Q: How does a binder hold on to a helical surface where greasy and aromatic side chains lie among charged ones? The target is a DUF4129 domain-containing protein from a bioreactor metagenome, possibly just one domain of it, and the binder is a 78-residue minibinder.

Target: MAQKLLNEGKKDKFYEEVLKAVWSYLSDKLAIPAASLTKERVEAELTEKGVNADAIKQFTDILNTCEFARYAPNSGQQEMGNLYAEAIEAISNLEDIIKKS

Starting binder: SEEEEEVVEELKEARELLEEIIDEIEERIKEAEENGDEEELEELKEEYMEKILQHLRIAIRLRKLQRRIREREEEENQ

The two are predicted to dock like this:
Amino acid sequence: MAQKLLNEGKKDKFYEEVLKAVWSYLSDKLAIPAASLTKERVEAELTEKGVNADAIKQFTDILNTCEFARYAPNSGQQEMGNLYAEAIEAISNLEDIIKKS
Amino acid sequence: SEEEEEVVEELKEARELLEEIIDEIEERIKEAEENGDEEELEELKEEYMEKILQHLRIAIRLRKLQRRIREREEEENQ
Repeated sequence: MAQKLLNEGKKDKFYEEVLKAVWSYLSDKLAIPAASLTKERVEAELTEKGVNADAIKQFTDILNTCEFARYAPNSGQQEMGNLYAEAIEAISNLEDIIKKS
Repeated sequence: SEEEEEVVEELKEARELLEEIIDEIEERIKEAEENGDEEELEELKEEYMEKILQHLRIAIRLRKLQRRIREREEEENQ
């Protein structure tokens, strides 16, 4: 019982840390303080930079997954690995899209 | 600068090492599942969680630094 509750706390911490890392990345990329960022502002700013809707959706989906992970009863090691891989891909894709501007 | 390029190479090496570690952990998870070793499986899942987070952080740092280097080089060539 105690080990199971500790493991659930570690899963929540993982999603919190991914959420922080992605917000920190976006804050730095857009030069907007993290306290001023929202999903809507990220969408608007990336749209103004010419980023396509699919690339923007990659980020908002990651943010949503992290924010609501504690309410998803099937969150496990495979889902965490998938999220991590998606975050790596989303960042690489955005860097490729904007680096040419 | 030469210092920034050294940090980039250090980050690339750390990324590669983490990728190898993550691959090994994934293999050990598969083996622990097949053997029914639930205690080892839980320990490996914790380690996996920690390592994929470390890899994400390094990937982000690498991208930020590579971008700063490219931007500086573009300014110097103007």

A: It has to bury the nonpolar groups without cutting the charges off from water or a partner. This design approaches mainly with its second helix. All structures and outcomes here are computed predictions, not measurements. Each trial makes one mutation in the parent sequence, meaning the best binder so far.

Q: Binder Leu53 packs against the target's Phe14, Glu17 and Val18. Is the L53R variant predicted to be a stronger binder or a weaker one?

A: A much weaker one, by prediction. No reliable bound arrangement emerges. Arginine probably brings charge into a largely nonpolar spot, at a cost that nearby Glu17 cannot repay.

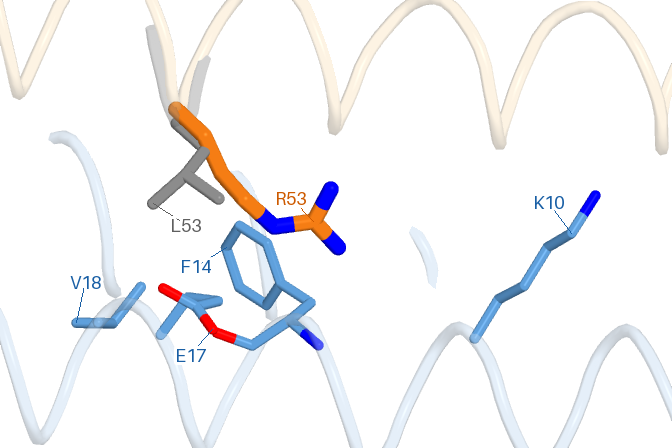
L53R laid onto the parent's pose near target Phe14, Glu17 and Val18, with the old side chain gray, the new one orange and target residues blue. The close-ups each come from a single predicted structure, whose polar contacts are dashed; some don't hold up in repeat predictions, and the text doesn't count them.

Q: Binder Arg61 has no lasting contact with the target. What happens to binding with R61Q?

A: Predicted binding increases, and R61Q enters the parent sequence. Gln61 makes no lasting contact either, and binder Met49 loses its contact with target Lys11. The contacts do not explain the gain.

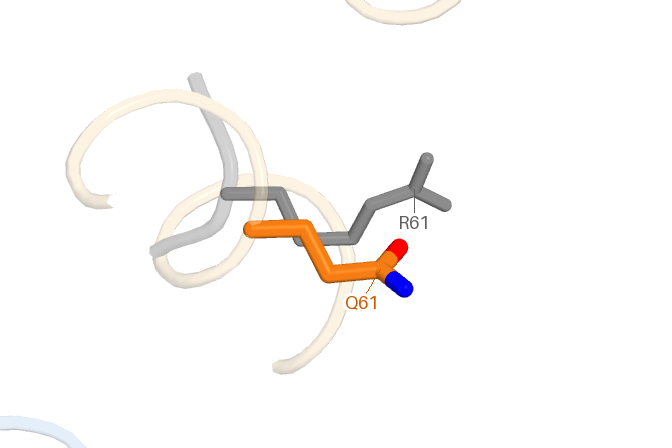
R61Q, with no target residue close enough to draw.

Q: Back at binder Leu53, against target Phe14, Glu17 and Val18, what verdict would you give L53V?

A: Very unfavourable; predicted binding goes far down. Valine keeps Phe14 and Glu17 but misses Val18, and binder His55 comes away from target Ile88. Being nonpolar is apparently not enough here; leucine's reach and shape seem to matter too.

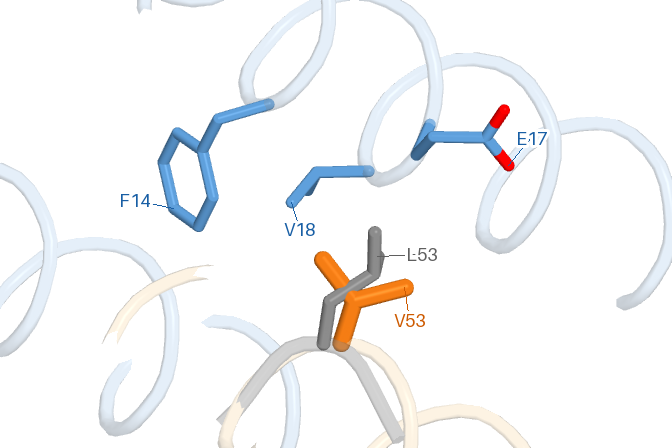
L53V with target Phe14, Glu17 and Val18.

Q: Binder Ile52 nestles against target Phe14, Met80 and Tyr84. Does I52T weaken binding?

A: Yes, it is predicted to be far weaker. Threonine retains only Tyr84, and binder His55 again loses target Ile88. A shorter side chain bearing a hydroxyl is probably a poor filling for this greasy hollow.

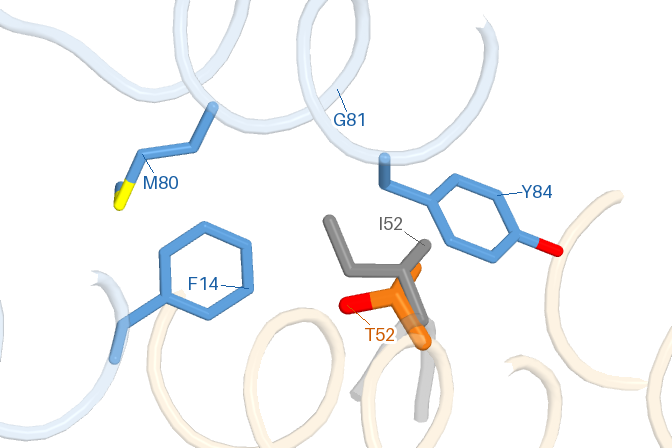
I52T with target Phe14, Met80 and Tyr84.

Q: Binder Ile60 rests on target Ala21, Tyr25 and Ile91. How would you characterise the outcome of I60F?

A: Severely impaired binding, as modelled. Phenylalanine keeps all three partners and adds target Val22, so extra contact does not guarantee a better fit. The rigid ring may be too bulky to let the helix settle.

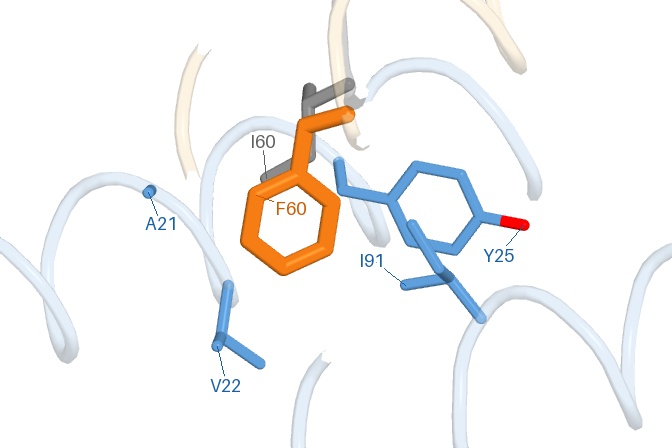
I60F with target Ala21, Val22, Tyr25 and Ile91.

Q: Binder His55 hydrogen-bonds to target Tyr84 and packs against both it and Ile88. Should I expect H55W to leave binding intact or change it?

A: Expect a large change for the worse. The prediction finds no dependable pose. Tryptophan's larger ring system probably cannot fit while reproducing histidine's hydrogen bond.

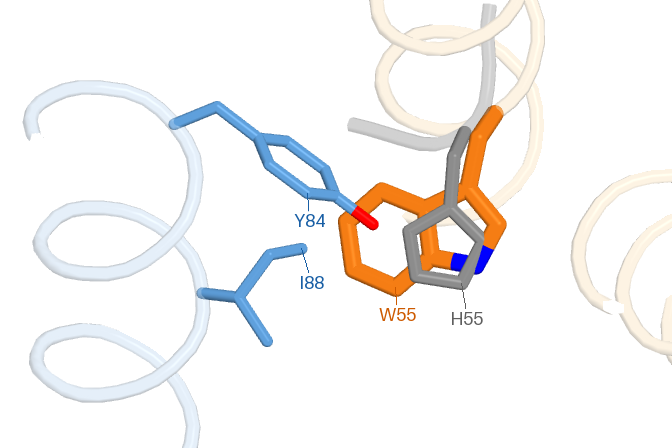
H55W laid onto the parent's pose beside target Tyr84 and Ile88.

Q: Binder Arg70 only grazes target Lys100 and Ser101. Is R70D stronger or weaker than the parent sequence?

A: Neither; it is predicted to bind about equally, so Arg70 stays. Aspartate finds no lasting partner. Reversing a charge probably matters little at this watery edge of the interface.

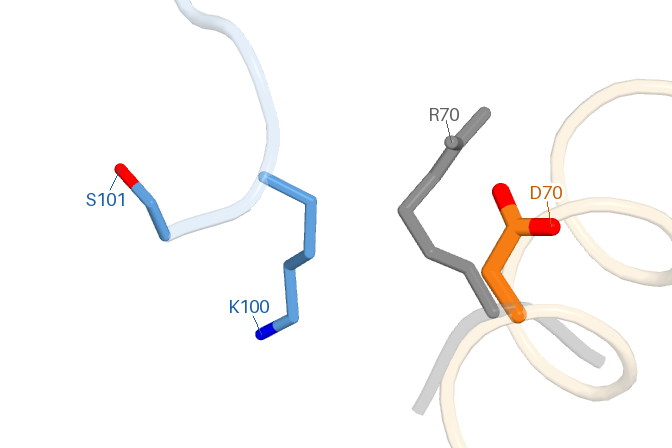
R70D near target Lys100 and Ser101.

Q: Binder Lys64 hydrogen-bonds to target Ser24 and lies against Asp28. What happens with K64N?

A: Predicted binding stays put, and the mutation is not kept. Asparagine still touches Asp28 but loses the Ser24 bond, while binder Arg63 picks up target Ile91. That hydrogen bond looks dispensable, perhaps because water can replace it.

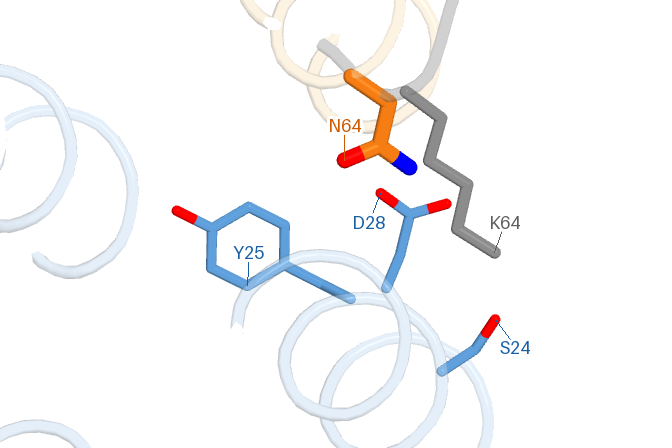
K64N with target Ser24, Tyr25 and Asp28.

Q: Binder Arg67 forms salt bridges with target Asp28 and Glu95, and touches Ser101 and the like-charged Lys29. What is the verdict on R67A?

A: Unfavourable; predicted binding goes down. Alanine holds none of these contacts. Binder Lys64 now pairs with target Asp28, but that apparently cannot replace a long, positive side chain spanning two acids.

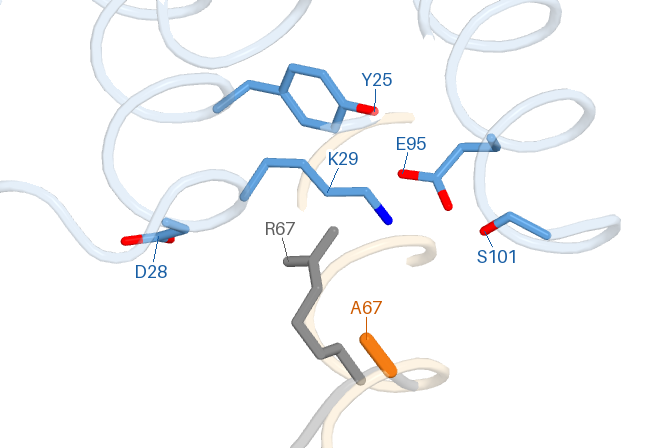
R67A with target Asp28, Lys29, Glu95 and Ser101.

Q: Binder Glu46 packs against target Lys10 and forms a salt bridge with it. Does E46D make a weaker binder?

A: No, predicted binding is essentially unchanged, and Glu46 remains. Aspartate preserves the salt bridge but gives up the packing, and binder Ile29 loses target Gln77. Either acid's length seems adequate, plausibly because lysine is flexible.

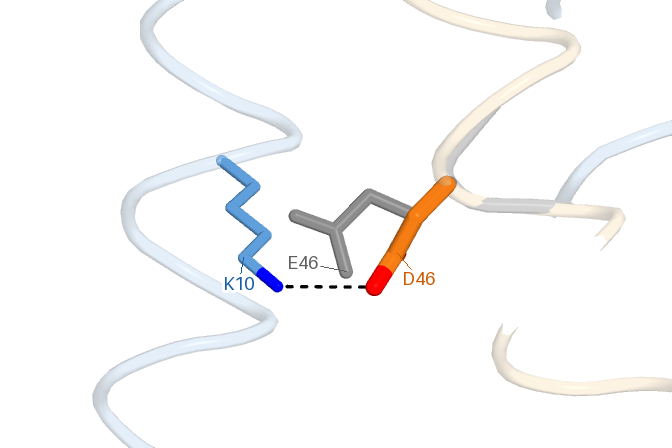
E46D with target Lys10.

Q: Returning to binder Ile52, among target Phe14, Met80 and Tyr84, how would you characterise I52F?

A: Predicted binding is badly impaired, with no convincing pose. The hollow probably lacks room for a ring. Together with threonine, this suggests a site that is particular about size.

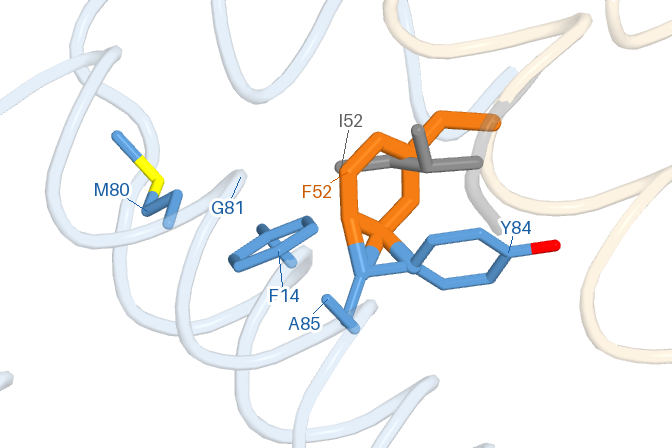
I52F with target Phe14, Met80, Gly81 and Tyr84.

Q: Binder Ala59 just brushes target Ile88. Should I expect A59F to change binding?

A: Expect it to stay about intact, so Ala59 is retained. The ring packs on target Ile88 and Ile91, but binder His55 loses target Ile88 and binder Ile29 loses target Gln77. There seems to be room here, though the gains and losses may cancel.

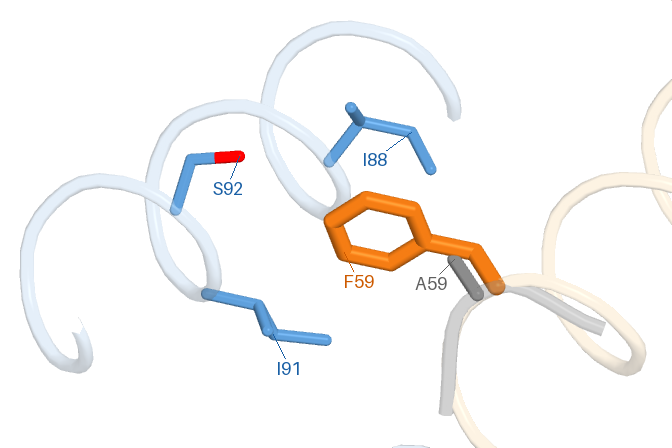
A59F with target Ile88, Ile91 and Ser92.

Q: Binder Leu56 sits against target Val18, Ala87 and Ile88. Is L56V a stronger binder or a weaker one?

A: A far weaker one in the prediction, which yields no trustworthy pose. Valine is shorter and branches next to the backbone, so it likely leaves a gap in the middle of the interface. It also favours helices less than leucine does.

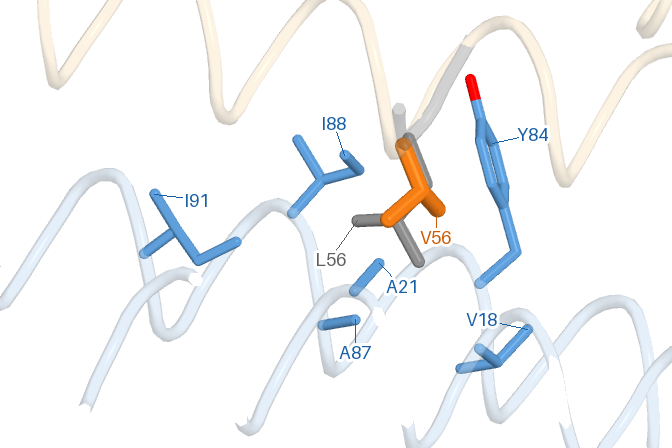
L56V with target Val18, Ala21, Ala87 and Ile88.

Q: What happens if binder Ile52, with its target partners Phe14, Met80 and Tyr84, undergoes I52V?

A: Predicted binding decreases sharply. Valine keeps Phe14 and Tyr84 but loses Met80, and binder Leu56 trades target Ala87 for Ala21. Valine is only one methyl group smaller than isoleucine and still nonpolar, so threonine's trouble was probably more than its hydroxyl.

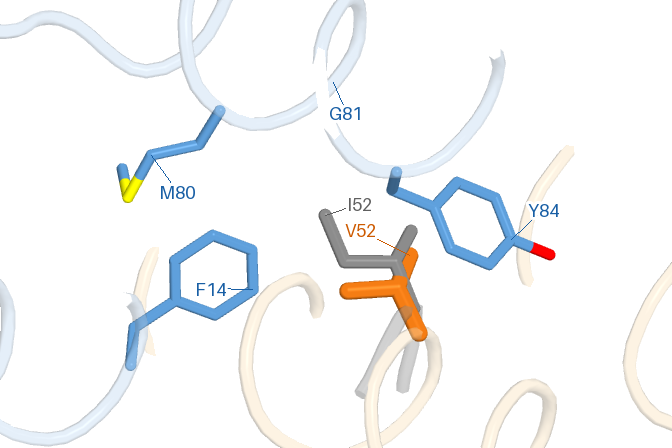
I52V with target Phe14, Met80 and Tyr84.

Q: Binder Ile60 contacts target Ala21, Tyr25 and Ile91. What verdict would you give I60V?

A: Favourable; predicted binding goes up, and I60V joins R61Q in the parent sequence. Valine keeps Ala21 and Tyr25 and lets go of Ile91. Binder Leu56 gains target Ala21, binder Arg63 gains target Tyr25, and binder Arg67 hydrogen-bonds to the backbone of target Asp28. A smaller side chain may let the helix seat more closely, which also fits the loss with phenylalanine.

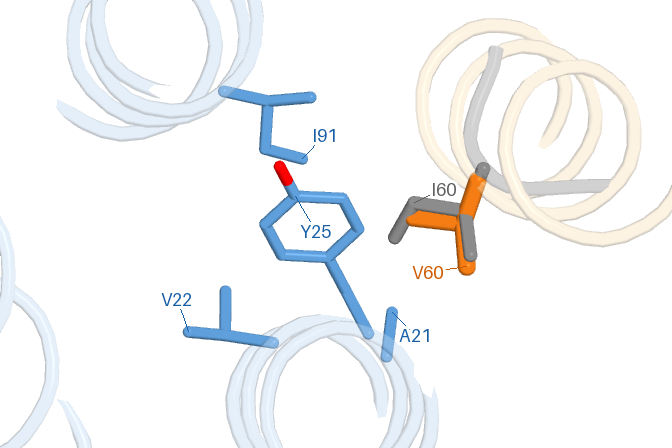
I60V with target Ala21, Tyr25 and Ile91.

Q: Binder Glu42 has no persistent target contact in this parent sequence. Does E42Q weaken binding?

A: No, modelled binding is about the same, and Glu42 stays. Glutamine merely skims target Asn7, so the charge at this outlying position seems to count for little.

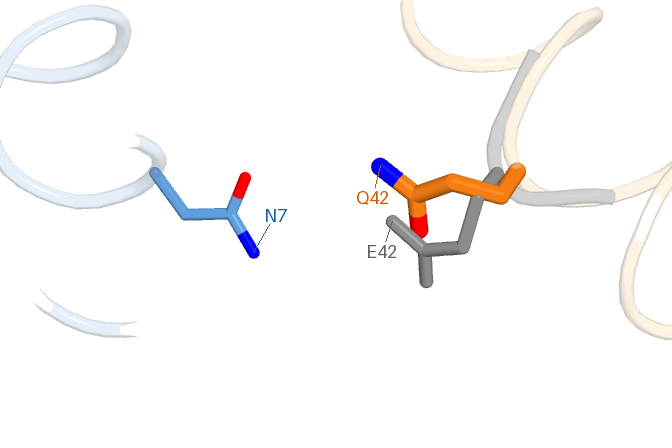
E42Q near target Asn7.

Q: Binder Ile52 still packs on target Phe14, Met80 and Tyr84. How would you characterise I52M?

A: Impaired binding, as predicted, though less drastically than with the earlier substitutions here. Methionine keeps Phe14 and Tyr84 and gains Gly81, but loses Met80, while binder Tyr48 loses target Gly81. Its flexible chain may adapt partly without matching isoleucine's branched shape.

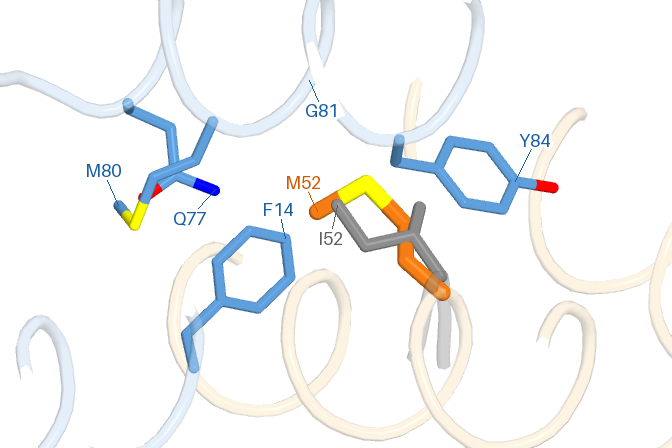
I52M with target Phe14, Met80, Gly81 and Tyr84.

Q: Which design comes out best overall?

A: The one carrying R61Q and I60V. It is predicted to bind better than the starting design, with a confidently modelled interface.

Final binder: SEEEEEVVEELKEARELLEEIIDEIEERIKEAEENGDEEELEELKEEYMEKILQHLRIAVQLRKLQRRIREREEEENQ

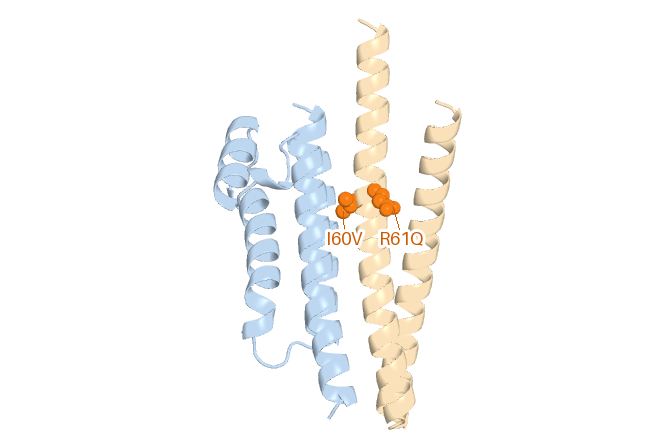
The final complex, with the target pale blue, the binder pale orange and the changed side chains as orange spheres.

Q: What does this target want from a binder?

A: The predictions favour a closely fitted aliphatic stripe along the binder's second helix. They prefer isoleucine at 52 against target Phe14, Met80 and Tyr84, leucine at 53 against target Phe14 and Glu17, and leucine at 56 against target Val18, Ala21, Ala87 and Ile88. At 60, the smaller valine best suits target Ala21 and Tyr25.

Among polar binder residues, they favour histidine at 55, hydrogen-bonded to target Tyr84, and arginine at 67, paired with target Asp28. Glutamine is preferred to arginine at 61, for reasons the contacts leave open. Binder positions 42, 46, 59, 64 and 70 tolerate the substitutions tried, with no predicted benefit.

The predictions argue against shortening 52, 53 or 56, putting arginine at 53, trimming 67 to alanine, or forcing large rings into 52, 55 or 60.